# Tuning an antibody against a DUF6894 domain

The target was a DUF6894 domain-containing protein from Mesorhizobium alhagi. Its binding site spanned helix, strands and loops, mixing acidic side chains with aromatic and aliphatic ones.

Target sequence: MGQRRFGAMAKYYFDVRDNDVVYPDEDGMEQSSLANVRAEAIQTLAEYVRSTLRDETRHTLRVDVHDEDSRPVLHAVMVFEVEISGPAASGYSQ

Starting antibody Fv: VH: EVKLEESGGGLVQPGGSMKLSCAASGFTFSNAIMNWVRQSPEKGLEWVAEIRTKSNNYAIYYAESVKERFTILRDDSKSSVYLQMNSLRAEDTGIYYCSRNVWLRRTRGWISLDVWGAGTTVTVSS VL: DIQMTQSPTSLSASVGETVTITCRTSENVEDELTWYQQKQGKSPQVLVYNADNLLDGVPSRFSGSGSGTQYSLKINSLQPEDFGTYYCQHTYYFPLTFGGGTKLEIK

Backbone model:
């Protein structure tokens, strides 16, 4: 738990991992509470999935959050998989 | 500074082969989706091929006009992408660019072809 | 393939004028549309991504709009550096097709 005073903003970095590939958050984002940090981590994963995952590969996604001193704050993990079945599977050659 | 540099272009006869290279620097190459795009006066800009990252098992996509003749490859350890071109035709003549798609948490989505190299010219002529 | 019809093919305008370039797609591309500017002798540069998001560093006189199959790039108060060729591209399905371009020339 980092030090918070009277709702002061602090800066956090939300690094995304998609299987073996890492997307460091070089800009960071100010947040006023740990609850807001958690919500942003979840949203970051959701938006990555929406914008990125359009294939049948299994993805283990992770967001690692750290503060300005590089101290770990929290992380979230999501497993994503789409499997095509039946007649539709024979038409998915791209 | 993000930089892409193409090389390997030149003059080649129809039916010939050529390999283009693109060297990247200034960014994490392994998390970028890499593309080849070509440009000619007759056809304008034409997307040629895309290779994705290890997270997608390096999935590859081609324009129909080059499918089975061109092969895109990447080597993350050398921060490079390549285009092997076989059975070249006059209509393959043009400037070939490599370019990247980048995902940033700040943009909350992919930016398509945000950085391009200066290009390398391929001329297919007898 | 998704056909990209860009209009006009060429356009003459004076500094200070406002111009609009359009891109019509044969199918809904779900706002996955990018606008590029190419100046003579240079490679293209992104102006607008995802239909209406201005890339950081691009002047605010540029704006993108549209949805579905109809997209536009508007340039308010043209400056001398705005002359060149403009392209749209969709990234919704493969192949990732470009529009034919709009050459913007000084009148």
């Amino acid at each position: 738990m980092g030090q918070r005073r009277f709702g002061a903003m602090a800066k956090y970095y939300f690094d995304v991992r998609d299987n073996d590939v890492v997307y460091p958050d070089e800009d960071g984002m100010e947040q006023s509470s740990l609850a807001n940090v958690r919500a942003e981590a979840i949203q970051t994963l959701a938006e990555y999935v929406r914008s990125t995952l359009r294939d049948e590969t299994r993805h283990t996604l992770r967001v690692d959050v750290h503060d300005e001193d590089s101290r770990p704050v929290l992380h979230a993990v999501m497993v994503f998989e789409v499997e095509i079945s039946g007649p539709a599977a024979s038409g998915y050659s791209q | 500074e993000v930089k892409l540099e193409e090389s390997g272009g030149g003059l080649v006869q129809p039916g010939g082969s050529m390999k283009l290279s693109c060297a990247a620097s200034g960014f994490t190459f392994s998390n970028a989706i890499m593309n080849w795009v070509r440009q000619s006066p007759e056809k304008g800009l034409e997307w040629v091929a895309e290779i994705r990252t290890k997270s997608n098992n390096y999935a590859i996509y081609y324009a129909e006009s080059v499918k089975e003749r061109f092969t895109i490859l990447r080597d993350d350890s050398k921060s490079s992408v390549y285009l092997q071109m076989n059975s070249l035709r006059a209509e393959d003549t043009g400037i070939y660019y490599c370019s990247r798609n980048v995902w940033l948490r700040r943009t909350r989505g992919w930016i398509s072809l945000d950085v391009w190299g200066a290009g390398t010219t391929v001329t297919v002529s007898s | 393939d998704i056909q990209m019809t860009q209009s006009p093919t060429s356009l003459s305008a004076s500094v200070g004028e406002t111009v609009t370039i359009t891109c019509r797609t044969s199918e809904n591309v779900e706002d996955e549309l990018t606008w590029y500017q190419q100046k003579q002798g240079k490679s293209p540069q992104v102006l607008v991504y995802n239909a209406d998001n201005l890339l950081d560093g691009v002047p605010s006189r540029f704006s993108g709009s549209g949805s579905g199959t109809q997209y536009s790039l508007k340039i308010n108060s043209l400056q001398p550096e705005d002359f060149g060729t403009y392209y749209c591209q969709h990234t919704y399905y493969f192949p990732l097709t470009f529009g034919g371009g709009t050459k913007l020339e000084i009148k």

H: marks the antibody's heavy chain and L: its light chain, each numbered sequentially; unprefixed residues are the target's. Every structure and binding effect here was computed, not measured. Each variant was compared with the working design, the best so far.

## 1. L:Thr91 to Asp

We begin in CDR-L3, where L:Thr91 only grazed Arg54. According to the prediction, Asp made the binder far worse at holding the target. It also just brushed Arg54, forming no salt bridge, while H:Trp103 lost Val16 and H:Arg106 lost its packing against Asp27. Perhaps the unpaired charge unsettled CDR-H3.

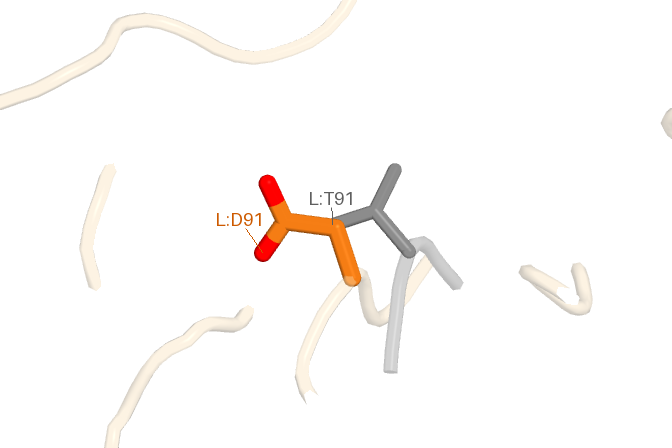
L:Thr91 to Asp, with the old side chain gray and the new orange; target residues, blue in these close-ups, are too distant to appear. Dashes in these pictures mark polar contacts in a single prediction; the description keeps to bonds found in a majority of the models.

## 2. H:Asn31 to Val

In CDR-H1, H:Asn31 hydrogen-bonded to the Val22 backbone and lay against Tyr23, also bonding to it through its own backbone. In this model, Val appeared to leave the binder far worse at binding. No reliable pose emerged, so we can only guess that a branched, nonpolar side chain suited this strand edge poorly.

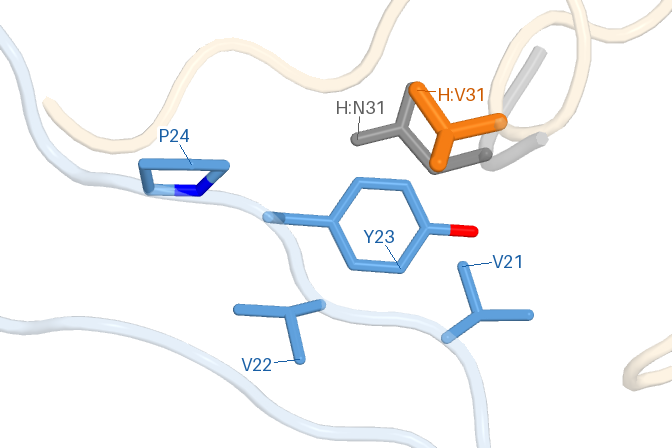
H:Asn31 to Val, beside Val22 and Tyr23.

## 3. H:Arg106 to Met

H:Arg106, in CDR-H3, rested against Asp27 in a salt bridge. The binder bearing Met was predicted to fall far short of the working design. Met scarcely reached Asp27 and Met29, suggesting that length could not replace charge.

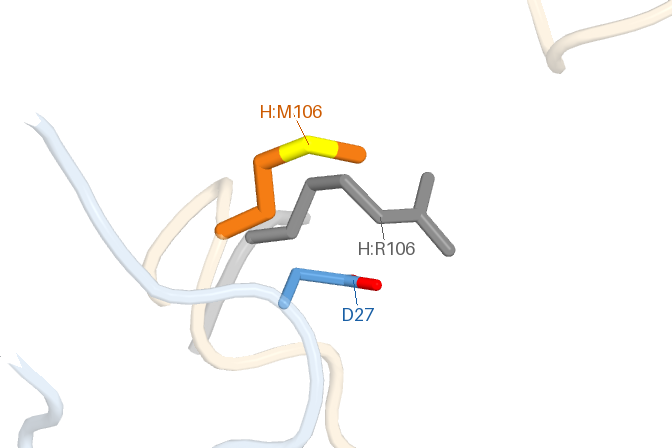
H:Arg106 to Met, beside Asp27.

## 4. H:Asn56 to Leu

In CDR-H2, H:Asn56 hydrogen-bonded to Asp55. The computed verdict on Leu was an improved binder, and it joined the working design. Leu settled against Thr52, and H:Asn57 gained a hydrogen bond to Thr57. Nonpolar contact apparently helped outweigh the lost polar links, including a salt bridge from L:Glu32 to Arg54.

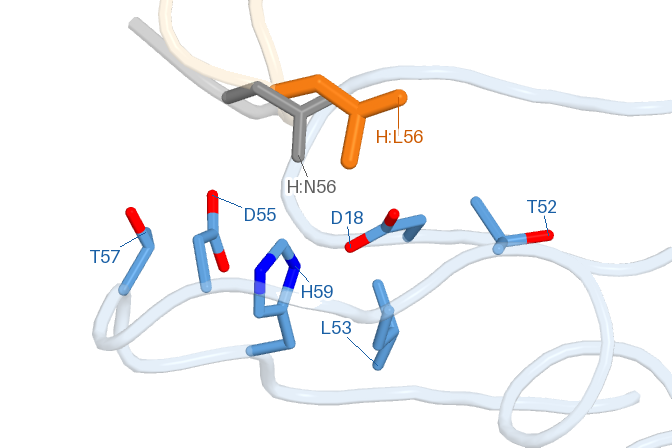
H:Asn56 to Leu, near Thr52 and Asp55.

## 5. H:Ser55 to Thr

Next door, H:Ser55 hydrogen-bonded to Asp18 and nestled against it and Val21. Relative to the working design, Thr seemed to strongly disfavor the modelled complex. It kept those contacts and even bonded to the Asp18 backbone, but H:Lys54 lost its salt bridge to Asp20. The extra methyl may have displaced the loop.

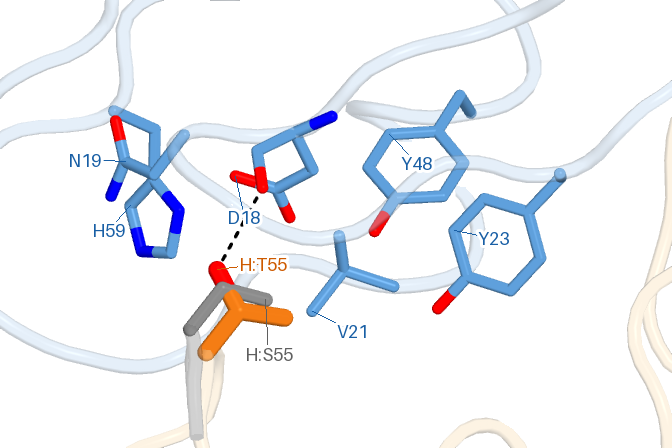
H:Ser55 to Thr, near Asp18 and Val21.

## 6. H:Arg105 to His

H:Arg105, in CDR-H3, lay against Phe14, Met29 and Thr44, formed a salt bridge with Asp25 and bonded to the Gly28 backbone. With His, predicted binding dropped sharply. Only packing against Asp25 remained, and H:Arg106 let go of Asp27. Histidine probably lacked both the reach and the charge.

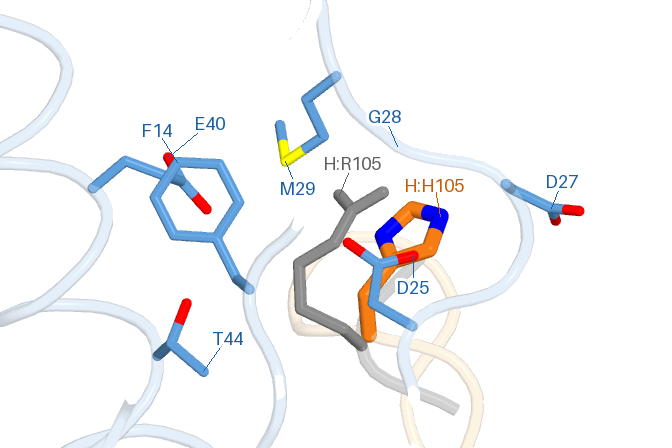
H:Arg105 to His, among Phe14, Asp25, Met29 and Thr44.

## 7. L:Glu32 to Gly

By now, L:Glu32 in CDR-L1 had no stable contact with the target. The prediction was that Gly made the binder much worse at holding it. No dependable pose was found, and the contacts do not explain why. Glycine may have loosened the loop.

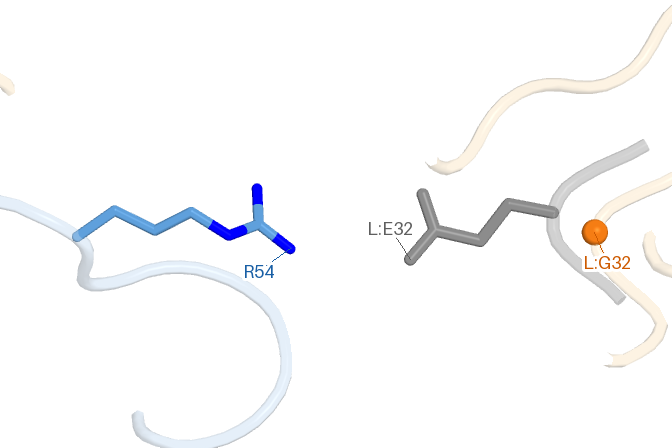
L:Glu32 to Gly, near Arg54.

## 8. H:Arg106 to Tyr

We return to H:Arg106, still paired with Asp27. In the model, Tyr left the binder far poorer at binding. The ring hardly met Asp27, and H:Trp103 and H:Arg105 lost hydrogen bonds to Ser51 and Gly28, respectively. As with Met, the missing positive charge was the likely cause.

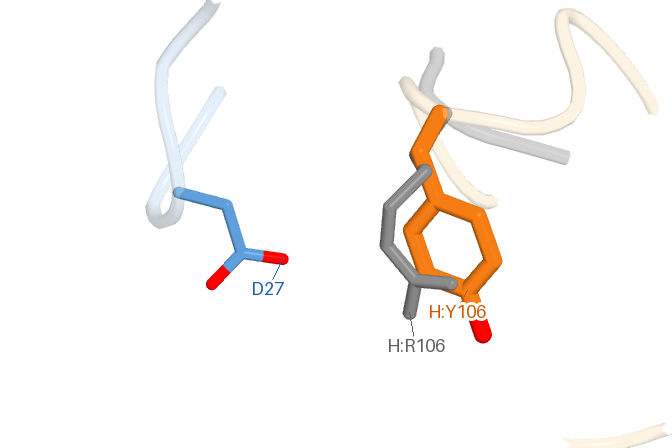
H:Arg106 to Tyr, beside Asp27.

## 9. H:Asn31 to Ser

H:Asn31 still bonded to the Val22 backbone and touched Tyr23. The Ser variant outperformed the working design in the prediction and replaced it. Ser gave up the Val22 bond but stayed against Tyr23, which H:Thr53 now touched and hydrogen-bonded to, while H:Thr28 reached Pro24. A small polar residue, unlike Val, perhaps let the loops settle closer.

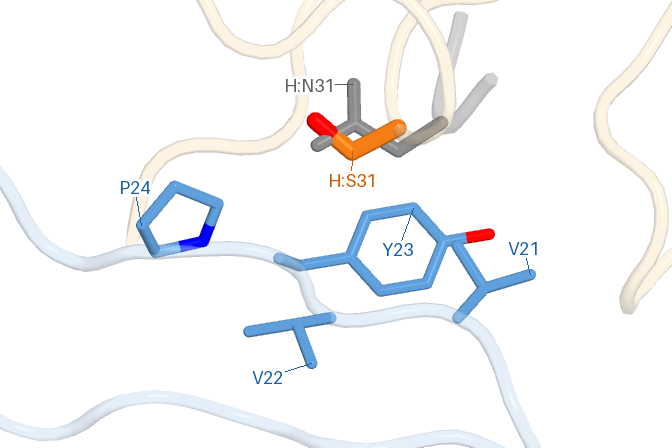
H:Asn31 to Ser, beside Val22, Tyr23 and Pro24.

## 10. H:Arg105 to Gly

H:Arg105 now had a salt bridge to Glu40 alongside its earlier contacts. For Gly, the computed verdict was an impaired binder. Gly made no lasting contact, but H:Arg106 turned from Asp27 to pair with Glu40. That partial substitution may explain why removing the side chain cost less than His had.

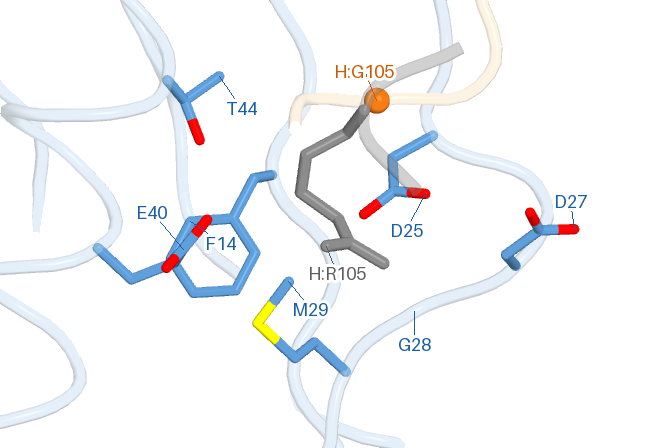
H:Arg105 to Gly, among Phe14, Asp25, Met29 and Glu40.

## 11. H:Thr28 to Phe

In CDR-H1, H:Thr28 leaned on Pro24. Phe seemed to leave modelled complex formation about the same, and was not kept. The ring touched Glu26 as well as Pro24, but extra contact at this rim apparently bought little.

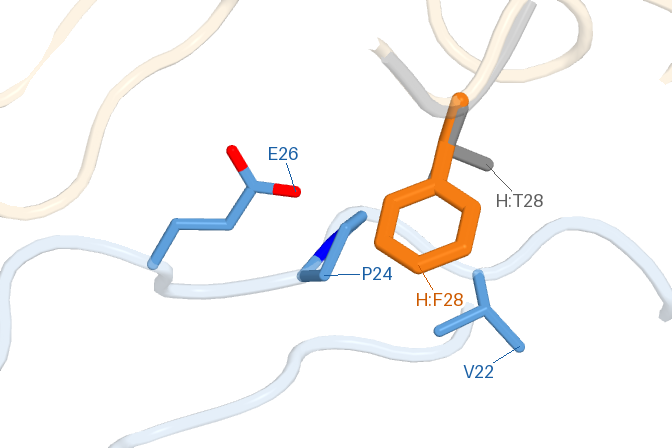
H:Thr28 to Phe, near Pro24 and Glu26.

## 12. H:Leu56 to Gln

H:Leu56 sat against Thr52. With Gln, predicted binding decreased. Gln still touched Thr52, but H:Thr53 lost its packing against Tyr23. Like the original Asn, an amide seemed less suited to this spot than Leu.

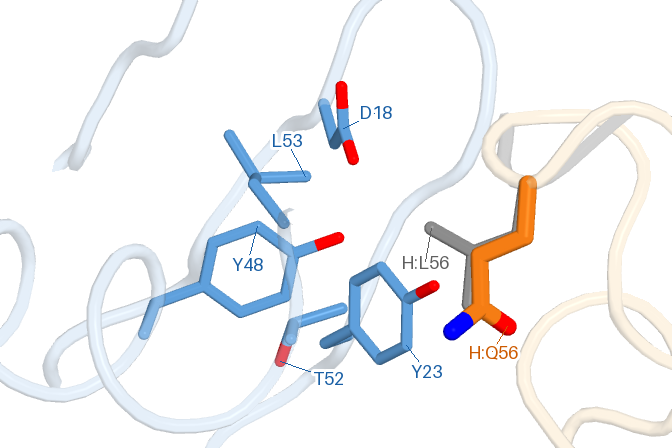
H:Leu56 to Gln, near Thr52 and Tyr23.

## 13. H:Leu56 to Tyr

The next mutation also replaced H:Leu56, on Thr52. By the prediction, Tyr made the binder far worse at holding the target. It touched Thr52 and bonded to its backbone, yet H:Thr53 lost its packing against Tyr23, and H:Asn57 its bond to Asp55. The ring was probably too bulky.

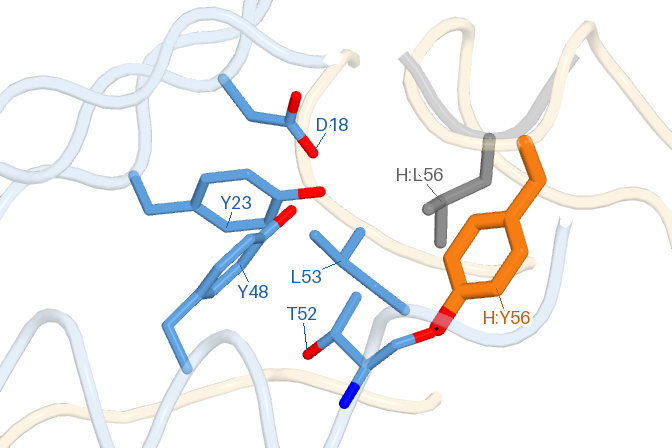
H:Leu56 to Tyr, near Thr52 and Tyr23.

## 14. H:Ser55 to Ala

H:Ser55 now hydrogen-bonded to both Asp18 and Tyr23, and touched Val21. In this model, Ala appeared to leave binding far weaker. It still contacted Asp18 and Val21 but lost the hydrogen bonds. Taken with Thr, this suggested a position needing a hydroxyl without extra bulk.

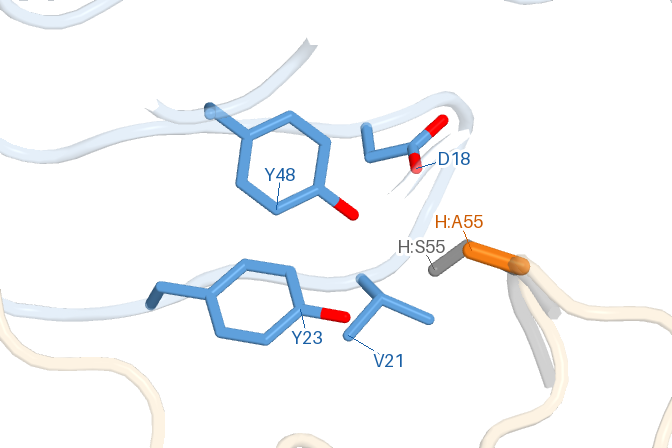
H:Ser55 to Ala, among Asp18, Val21 and Tyr23.

## 15. H:Arg108 to Tyr

In CDR-H3, H:Arg108 formed a salt bridge with Glu40, lay along Gln43 and Glu47, and bonded through its backbone to Arg50. The binder bearing Tyr was predicted to outperform the working design, and the mutation was kept. Tyr hydrogen-bonded to Glu40 and rested against it, preserving the other contacts. Covering the helix with a ring apparently mattered more here than charge.

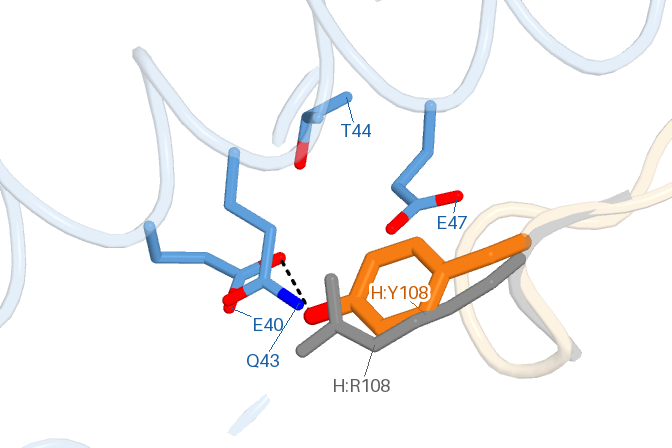
H:Arg108 to Tyr, along Glu40, Gln43 and Glu47.

## What this target wants

The best design combined H:Asn56 to Leu, H:Asn31 to Ser and H:Arg108 to Tyr, and was predicted to bind far better than the starting antibody.

Final sequence: VH: EVKLEESGGGLVQPGGSMKLSCAASGFTFSSAIMNWVRQSPEKGLEWVAEIRTKSLNYAIYYAESVKERFTILRDDSKSSVYLQMNSLRAEDTGIYYCSRNVWLRRTYGWISLDVWGAGTTVTVSS VL: DIQMTQSPTSLSASVGETVTITCRTSENVEDELTWYQQKQGKSPQVLVYNADNLLDGVPSRFSGSGSGTQYSLKINSLQPEDFGTYYCQHTYYFPLTFGGGTKLEIK

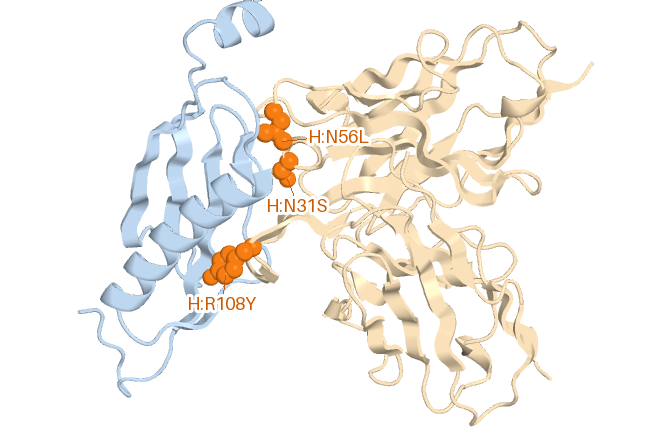
The final complex, with the target pale blue, the binder pale orange and the mutated side chains as orange spheres.

Heavy-chain loops carried the modelled interface. The predictions favored arginine at H:105, reaching Asp25 and Glu40, and at H:106, facing Asp27, but tyrosine at H:108, along the helix. They preferred a small polar serine at H:31 beside Tyr23, an unbranched hydroxyl at H:55 against Asp18, and a medium aliphatic side chain at H:56 on Thr52. H:Lys54, H:Trp103 and H:Trp110 also contacted the target, though none was mutated.

The predictions argued against replacing H:Arg105 or H:Arg106, branching at H:31 or H:55, and amides or a large ring at H:56. They also disfavored Asp at L:91 and Gly at L:32, so even positions with little target contact deserve caution.